Student: The target is a protein kinase domain-containing protein from Fagales, possibly just one domain of it. Its site mixes greasy helical surfaces with charged side chains. How can a small binder cover the first while accommodating the second?

Target: MGTIGYIAPEYGSEGRVSTKGDIYSYGMILLEMITRKKPTDEIFVGELGMRQWIASLRDRMEVVDDGLLRIEDGRDVTALQTILSSILELGLRCSEELPNGRLDIKDVVAKVNKIKLTLLGNRNRGV

Starting binder: MAKSVREIYLELFDDLLEAGEARIRNPPDEDGDPEAGERRREWLEEIGERAERAYDRLFKAAQ

Backbone model:
Amino acid sequence: MGTIGYIAPEYGSEGRVSTKGDIYSYGMILLEMITRKKPTDEIFVGELGMRQWIASLRDRMEVVDDGLLRIEDGRDVTALQTILSSILELGLRCSEELPNGRLDIKDVVAKVNKIKLTLLGNRNRGV
Amino acid sequence: MAKSVREIYLELFDDLLEAGEARIRNPPDEDGDPEAGERRREWLEEIGERAERAYDRLFKAAQ
């Protein structure tokens, strides 16, 4: 029920809510936003999952949903791709399999704020 | 007033980043909250619903 695929691997064996578990779930949602694929998507069979799929590609940007890449704002294409790449990296860093491999809360907050500032600055047709 | 695909994506990202940041900055009190797991599930459902609404708007805008 609920949010299978978004729940950190250690939760099923430990049954505890934790900050590191919440960071994992947040990371999976970010990956879903970028790829337009749920962690339970039918293409993820056997040992293939969201992270393994992304790791299997030479260019990680290949997993980005075509609709996101088709945003037509002319001169801002590079800035948009930078934002999308940053969100993808944040999602990967939050969803590491082992809790100690994930970003801590302070790092997540800092990266979220940086991405938000870039989103706001993008309105000025900047770099 | 119609919004561009880009504006819809940017609003979605801002919404999800803000909602995620708020949860992570203010995690539930595990010691005093016997329903912490339920609140976590509610949070995930809310973020998922925000993503679904934005995707629906994108499909309409792409026609």
């Amino acid at each position: 029920m609920g949010t299978i695929g978004y729940i950190a691997p250690e939760y099923g064996s430990e049954g505890r809510v934790s900050t590191k578990g919440d960071i994992y779930s947040y990371g999976m949602i970010l990956l879903e936003m970028i790829t337009r694929k749920k962690p339970t998507d039918e293409i993820f069979v056997g040992e293939l999952g969201m992270r393994q799929w992304i790791a299997s590609l030479r260019d990680r940007m290949e997993v980005v949903d075509d609709g996101l890449l088709r945003i037509e704002d002319g001169r801002d294409v590079t800035a948009l791709q930078t934002i999308l790449s940053s969100i993808l990296e944040l999602g990967l860093r939050c969803s590491e399999e082992l809790p100690n491999g994930r970003l801590d809360i302070k790092d997540v907050v800092a990266k979220v704020n940086k991405i938000k500032l870039t989103l706001l600055g993008n309105r000025n047709r900047g770099v | 007033m119609a919004k561009s695909v880009r504006e819809i994506y940017l609003e979605l990202f801002d919404d999800l980043l803000e909602a995620g940041e708020a949860r992570i900055r203010n995690p539930p009190d595990e010691d005093g909250d016997p329903e912490a797991g339920e609140r976590r599930r509610e949070w995930l459902e809310e973020i998922g619903e925000r993503a679904e609404r934005a995707y629906d708007r994108l499909f309409k805008a792409a026609q």

Tutor: Burying nonpolar surface is generally favorable, while burying a charge without a partner is costly. This minibinder meets the site with two helices. All structures and binding outcomes here come from computation rather than measurement.

Student: Take the binder mutations L10->F and E45->Q together. L10, in helix 1, rests on target L119, while E45, in helix 2, has no lasting contact.

Tutor: Predicted binding is unchanged, so the starting binder remains the working design. F10 reaches target I83, L119, N122 and R123, and Q45 grazes target M1. The wider contact brings no evident gain.

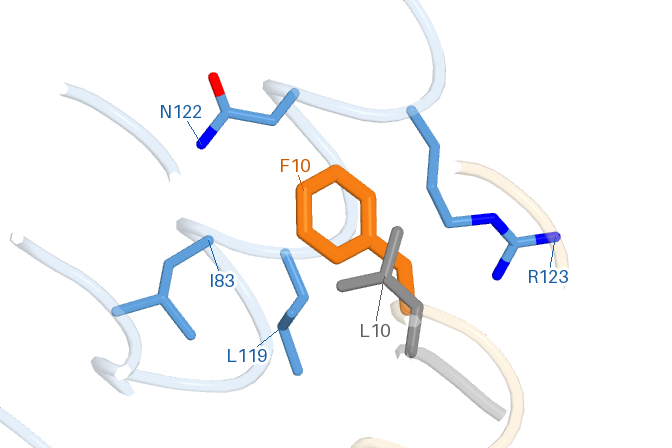
L10->F is shown with the old side chain gray, the new one orange, and target I83, L119, N122 and R123 blue. Here and below, any dashes link polar atoms that lie close in one sampled model; the discussion ignores those that don't recur across predictions.

Student: What about I24->E? That helix 1 isoleucine lies against target Y26 and I105.

Tutor: The modelled interaction gets weaker, and no reliable pose emerges. A carboxylate probably pays too much to shed water in these nonpolar surroundings.

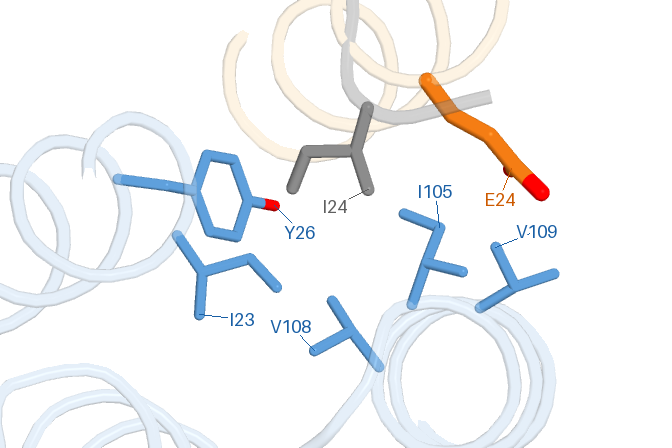
I24->E is overlaid on the earlier pose, near target I23, Y26 and I105.

Student: In helix 2, Y55 leans on target R36. What does Y55->W do?

Tutor: It comes out level in the prediction. The larger ring keeps R36 and adds target M33, D65 and L68, so there seems to be room but little reward.

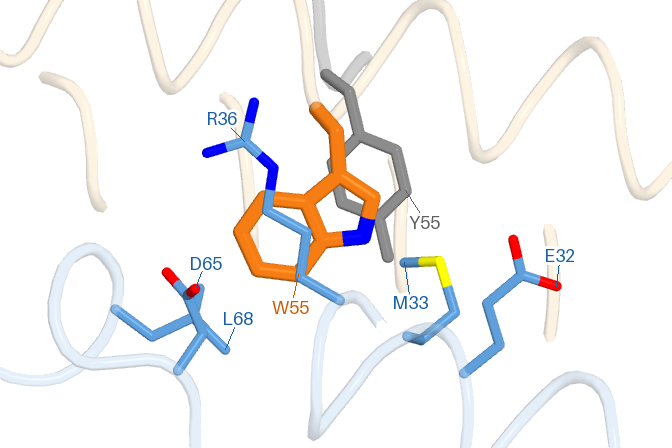
Y55->W is shown with target M33, R36, D65 and L68.

Student: And R40->H, in the same helix? The arginine touches target V17, hydrogen-bonds to the backbone of G21 and forms a salt bridge with D22.

Tutor: Predicted binding holds steady. Histidine hydrogen-bonds to target D22 and S25, which may make up for the lost bridge.

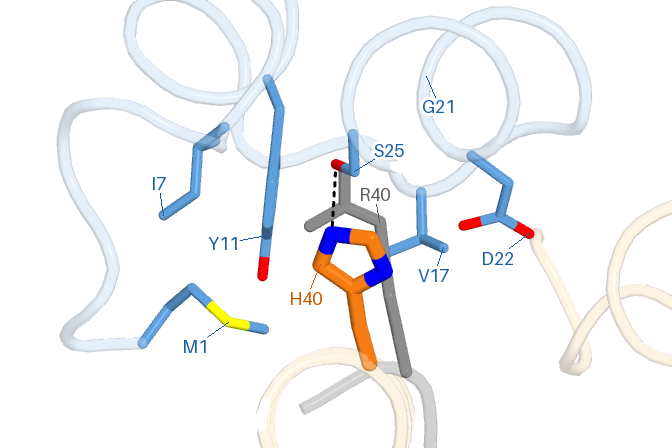
R40->H is shown with target V17, G21, D22 and S25.

Student: Back at binder I24, against target Y26 and I105, how does I24->L fare?

Tutor: The modelled interaction is about as strong as before. Leucine settles against target D22 and I23 instead. Taken with the glutamate result, this suggests nonpolar character matters more here than exact shape.

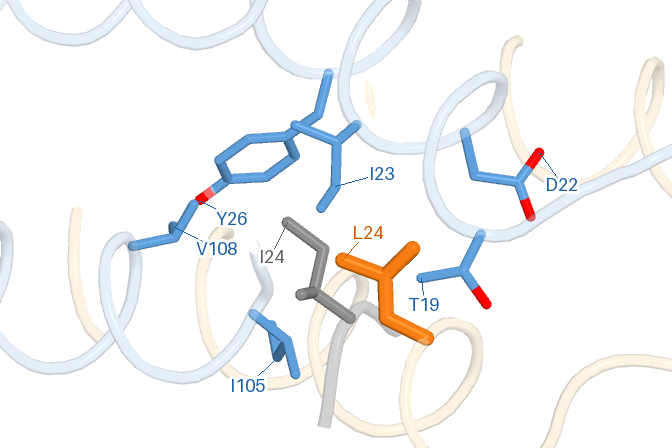
I24->L is shown with target D22, I23, Y26 and I105.

Student: F13, in helix 1, nestles among target M33, L68, L84 and I87. What happens with F13->I?

Tutor: Predicted binding is essentially unchanged. Isoleucine trades those partners for target L119, while binder Y9 picks up target L84. That might compensate, but the contacts don't fully explain the tolerance.

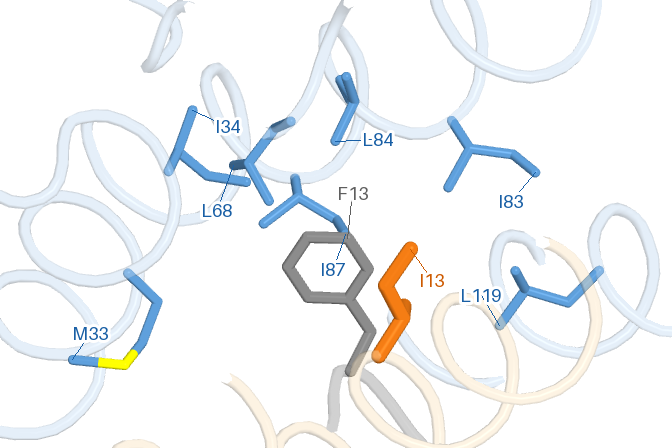
F13->I is shown with target M33, L68, L84, I87 and L119.

Student: The binder's loop residue P27 only brushes target T19. What about P27->Y?

Tutor: The prediction puts it neither ahead nor behind. Tyrosine also just brushes T19, so the ring apparently finds little to hold.

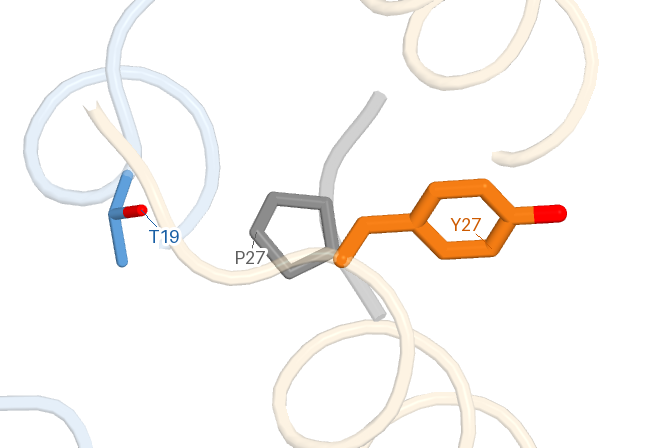
P27->Y is shown with target T19.

Student: Suppose L10->F is paired with P27->I, changing the residues beside target L119 and T19, respectively.

Tutor: That mutant comes out behind in the prediction, with no dependable pose. F10 is tolerated alongside Q45, which casts suspicion on I27 or the combination. Yet the loop accepts tyrosine, so simply losing proline is no explanation.

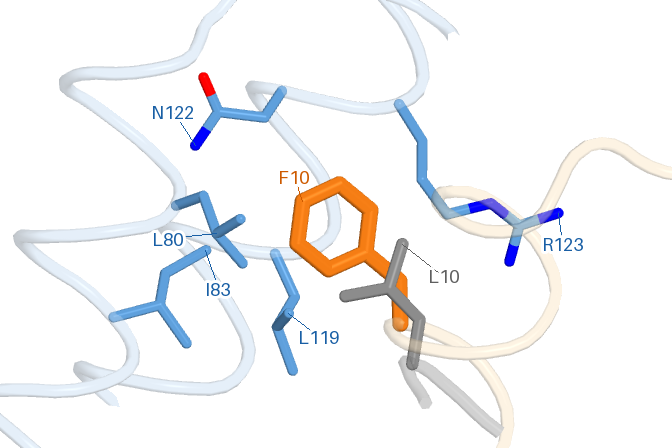
L10->F is shown with target I83, L119, N122 and R123.

Student: R41, in helix 2, has no consistent target partner. What follows from R41->Q?

Tutor: Predicted binding stays about the same. Glutamine hydrogen-bonds to target T3, perhaps merely replacing a bond to water.

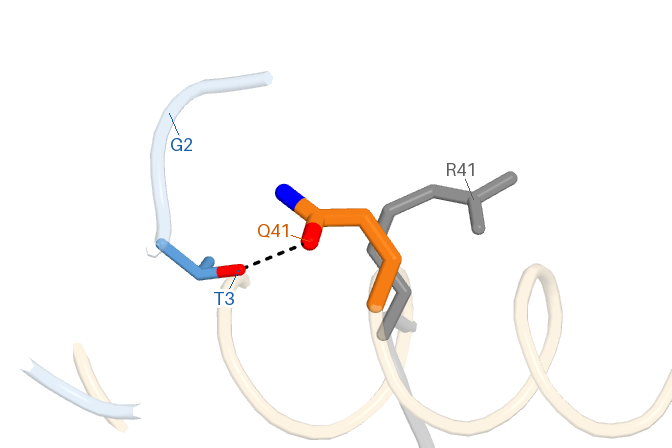
R41->Q is shown with target G2 and T3.

Student: How about L12->R? That helix 1 leucine hardly touches target M33.

Tutor: Predicted binding is reduced, and the complex has no trustworthy pose. So slight a contact doesn't explain the loss. Leucine may support the binder's own fold, or arginine may bring charge too near a greasy surface.

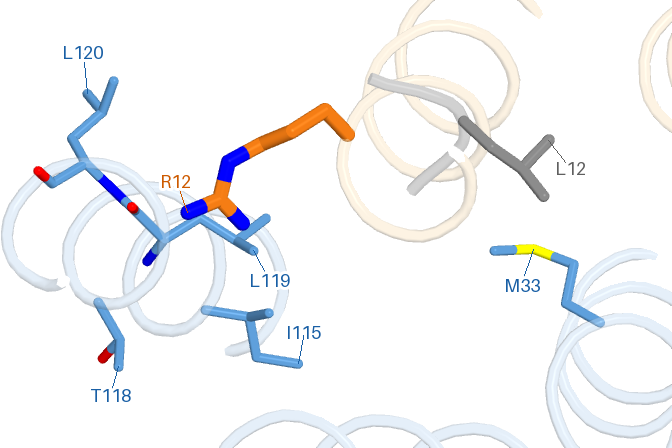
L12->R is overlaid on the earlier pose, near target M33, I115 and L119.

Student: E21, also in helix 1, sits on target V109 and V112. What does E21->Q change?

Tutor: The modelled interaction is no stronger or weaker. Glutamine keeps both valines and hydrogen-bonds to target N113. Removing the charge while staying polar seems to achieve little.

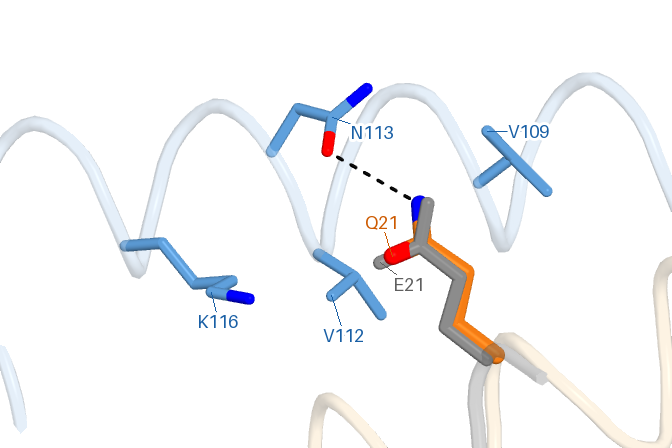
E21->Q is shown with target V109, V112 and N113.

Student: Now take L17->T with G37->A. L17, in helix 1, contacts target V112, I115 and K116, with a backbone hydrogen bond to Y26. G37, in helix 2, skims target V17.

Tutor: The pair falls behind in the prediction and yields no convincing pose. Threonine is shorter, more polar and less suited to helices than leucine, a plausible cause, but the alanine could also contribute.

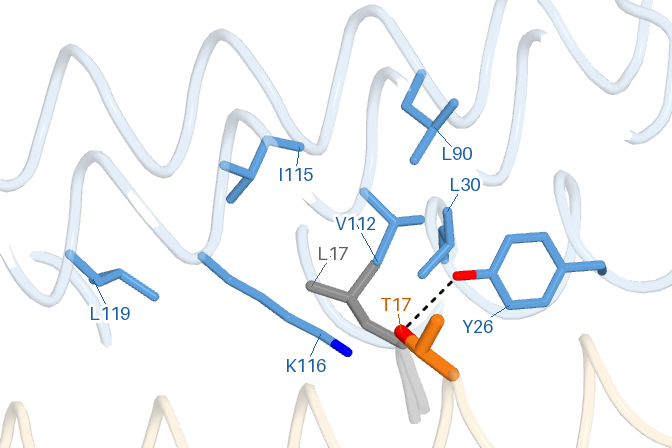
L17->T is shown with target Y26, V112, I115 and K116.

Student: What about S4->T with E21->L? S4 is a loop residue with no regular target contact, and E21 lies on target V109 and V112.

Tutor: Predicted binding is improved, and this becomes the working design. Binder T4 still has no partner, L21 covers the same valines, and binder E18 gains a salt bridge to target K116. Leucine plausibly suits valines better than glutamate does, though neither mutation is tested alone.

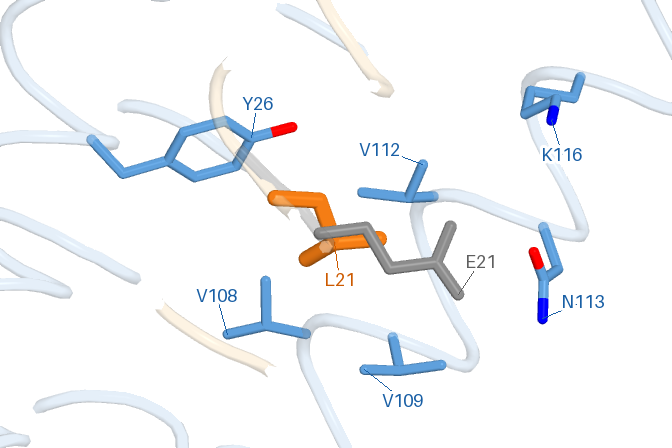
E21->L is shown with target V109, V112 and K116.

Student: Then consider E18->K, at the helix 1 glutamate that touches and pairs with target K116.

Tutor: The modelled interaction weakens relative to the new working design, leaving the pose uncertain. Lysine facing lysine probably turns attraction into repulsion.

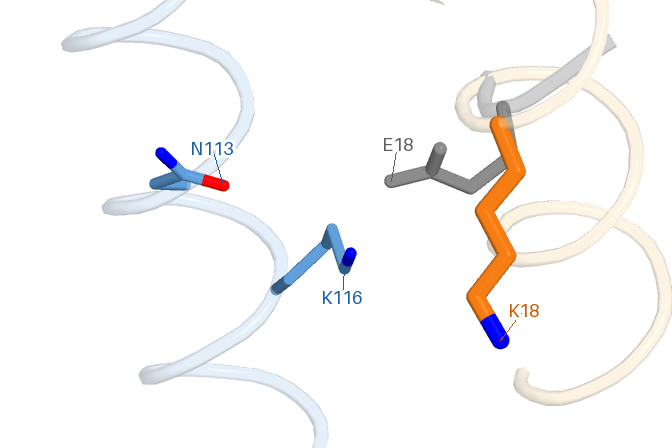
E18->K is shown with target N113 and K116.

Student: And L21->W, where leucine now covers target V109 and V112?

Tutor: It comes out far behind in the prediction, without a credible pose. Glutamate, glutamine and leucine all fit, so the rigid double ring is probably too bulky.

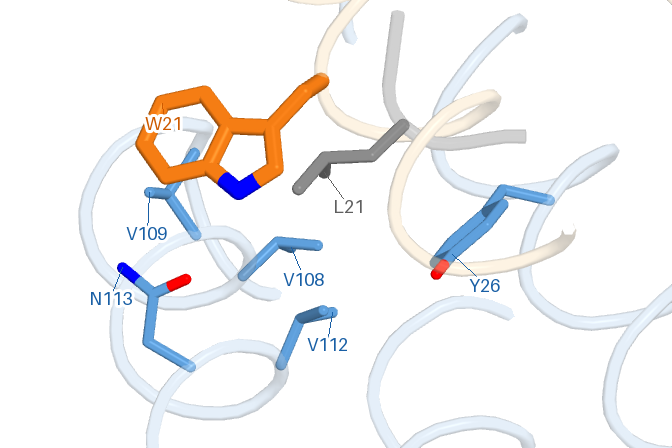
L21->W is overlaid on the earlier pose, near target V109, V112 and N113.

Student: In the working design, L44 of helix 2 meets target T3, Y6 and I29. How does L44->I do?

Tutor: The modelled interaction gets much stronger, and this mutant takes over as the working design. Isoleucine keeps those neighbors and adds target S25. Elsewhere, binder Y9 hydrogen-bonds to the backbone of target L68, binder F59 meets that same leucine, and binder E11 pairs with target R123. Branching nearer the backbone may seat the whole binder better, since the local change alone seems small for such a gain.

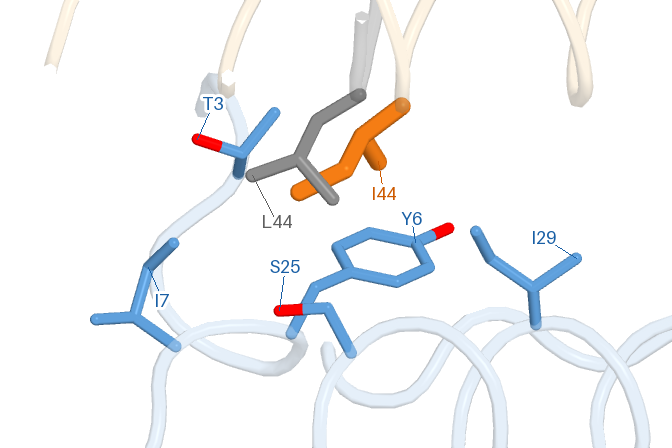
L44->I is shown with target T3, Y6, S25 and I29.

Student: What of R23->I with R41->P? R23, in helix 1, lies against target D22 and forms a salt bridge with it, while R41 now touches target T3.

Tutor: Predicted binding is sharply reduced. Neither replacement holds a target contact, and the bridge from binder E11 to target R123 disappears too. Losing the D22 pairing could hurt, as could a proline distorting helix 2; this mutant cannot separate them.

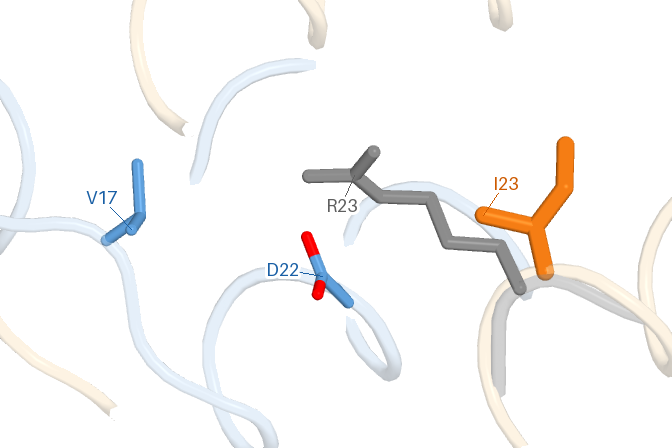
R23->I is shown with target V17 and D22.

Student: G20, in helix 1, makes only glancing contact with target Y26. What does G20->D bring?

Tutor: The modelled interaction gets far weaker, and no pose is well supported. Glycine may let the helix approach closely, whereas aspartate would push both bulk and charge toward a largely nonpolar surface.

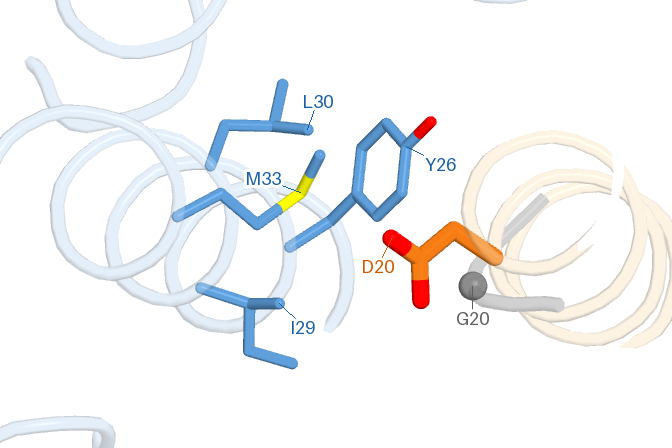
G20->D is overlaid on the earlier pose, near target Y26, I29, L30 and M33.

Student: G48, in helix 2, has no stable contact with the target. What happens with G48->R?

Tutor: This one comes out ahead in the prediction and becomes the working design. Arginine lies along target Y6, hydrogen-bonds to it and forms a salt bridge with target E32. Those gains seem to outweigh the like charge of nearby target K38. Binder R6 also pairs with target D76, while binder I24 loses touch with target V108.

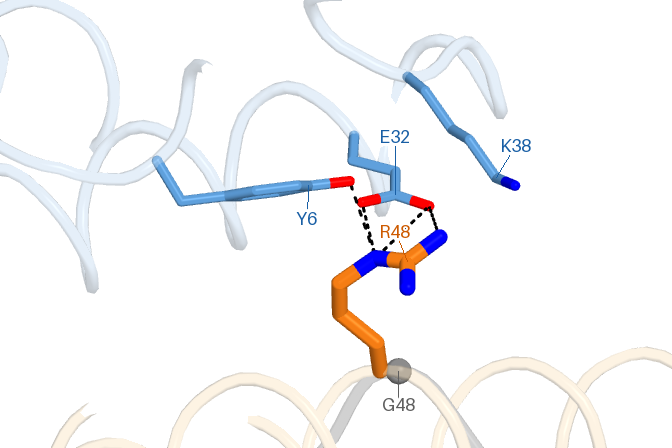
G48->R is shown with target Y6, E32 and K38.

Student: Which design is best overall?

Tutor: The one carrying S4->T, E21->L, L44->I and G48->R. Its predicted binding is greatly improved over the start, and its interface is modelled with confidence.

Final binder: MAKTVREIYLELFDDLLEAGLARIRNPPDEDGDPEAGERRREWIEEIRERAERAYDRLFKAAQ

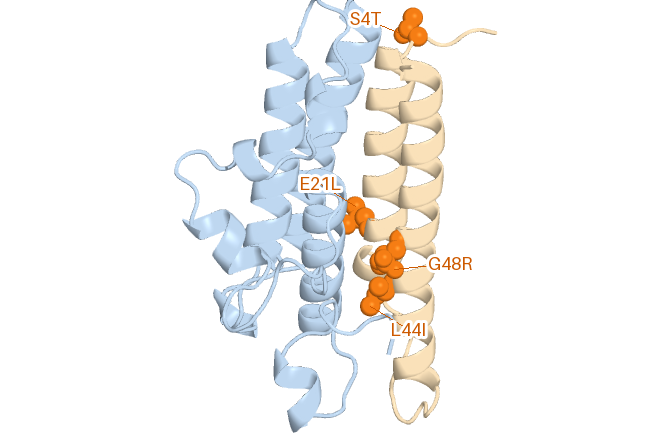
The final complex shows the target in pale blue and the binder in pale orange, with side chains that differ from the start as orange spheres.

Student: So what does this target want from a binder?

Tutor: The predictions favor a nonpolar face with well-fitted side chains. On helix 1, binder Y9, L10, F13 and L17 cover the greasy surface around target L68, I87, I115 and L119, with some freedom of shape at 10 and 13. They also favor a leucine-sized residue at binder 21 over target V109 and V112, and isoleucine or leucine at binder 24. On helix 2, isoleucine at 44, against target Y6, S25 and I29, gives the largest predicted gain.

Around that face, the predictions favor complementary charges: binder E18 with target K116, binder R48 with target E32 and, less certainly, binder R23 with target D22. They disfavor arginine at binder 12, lysine at 18, aspartate in place of glycine at 20, tryptophan at 21 and glutamate at 24. Threonine at 17, isoleucine at 27 and proline at 41 are suspect, though each appears only alongside another mutation. Extra contacts alone, as with tryptophan at 55, need not improve predicted binding.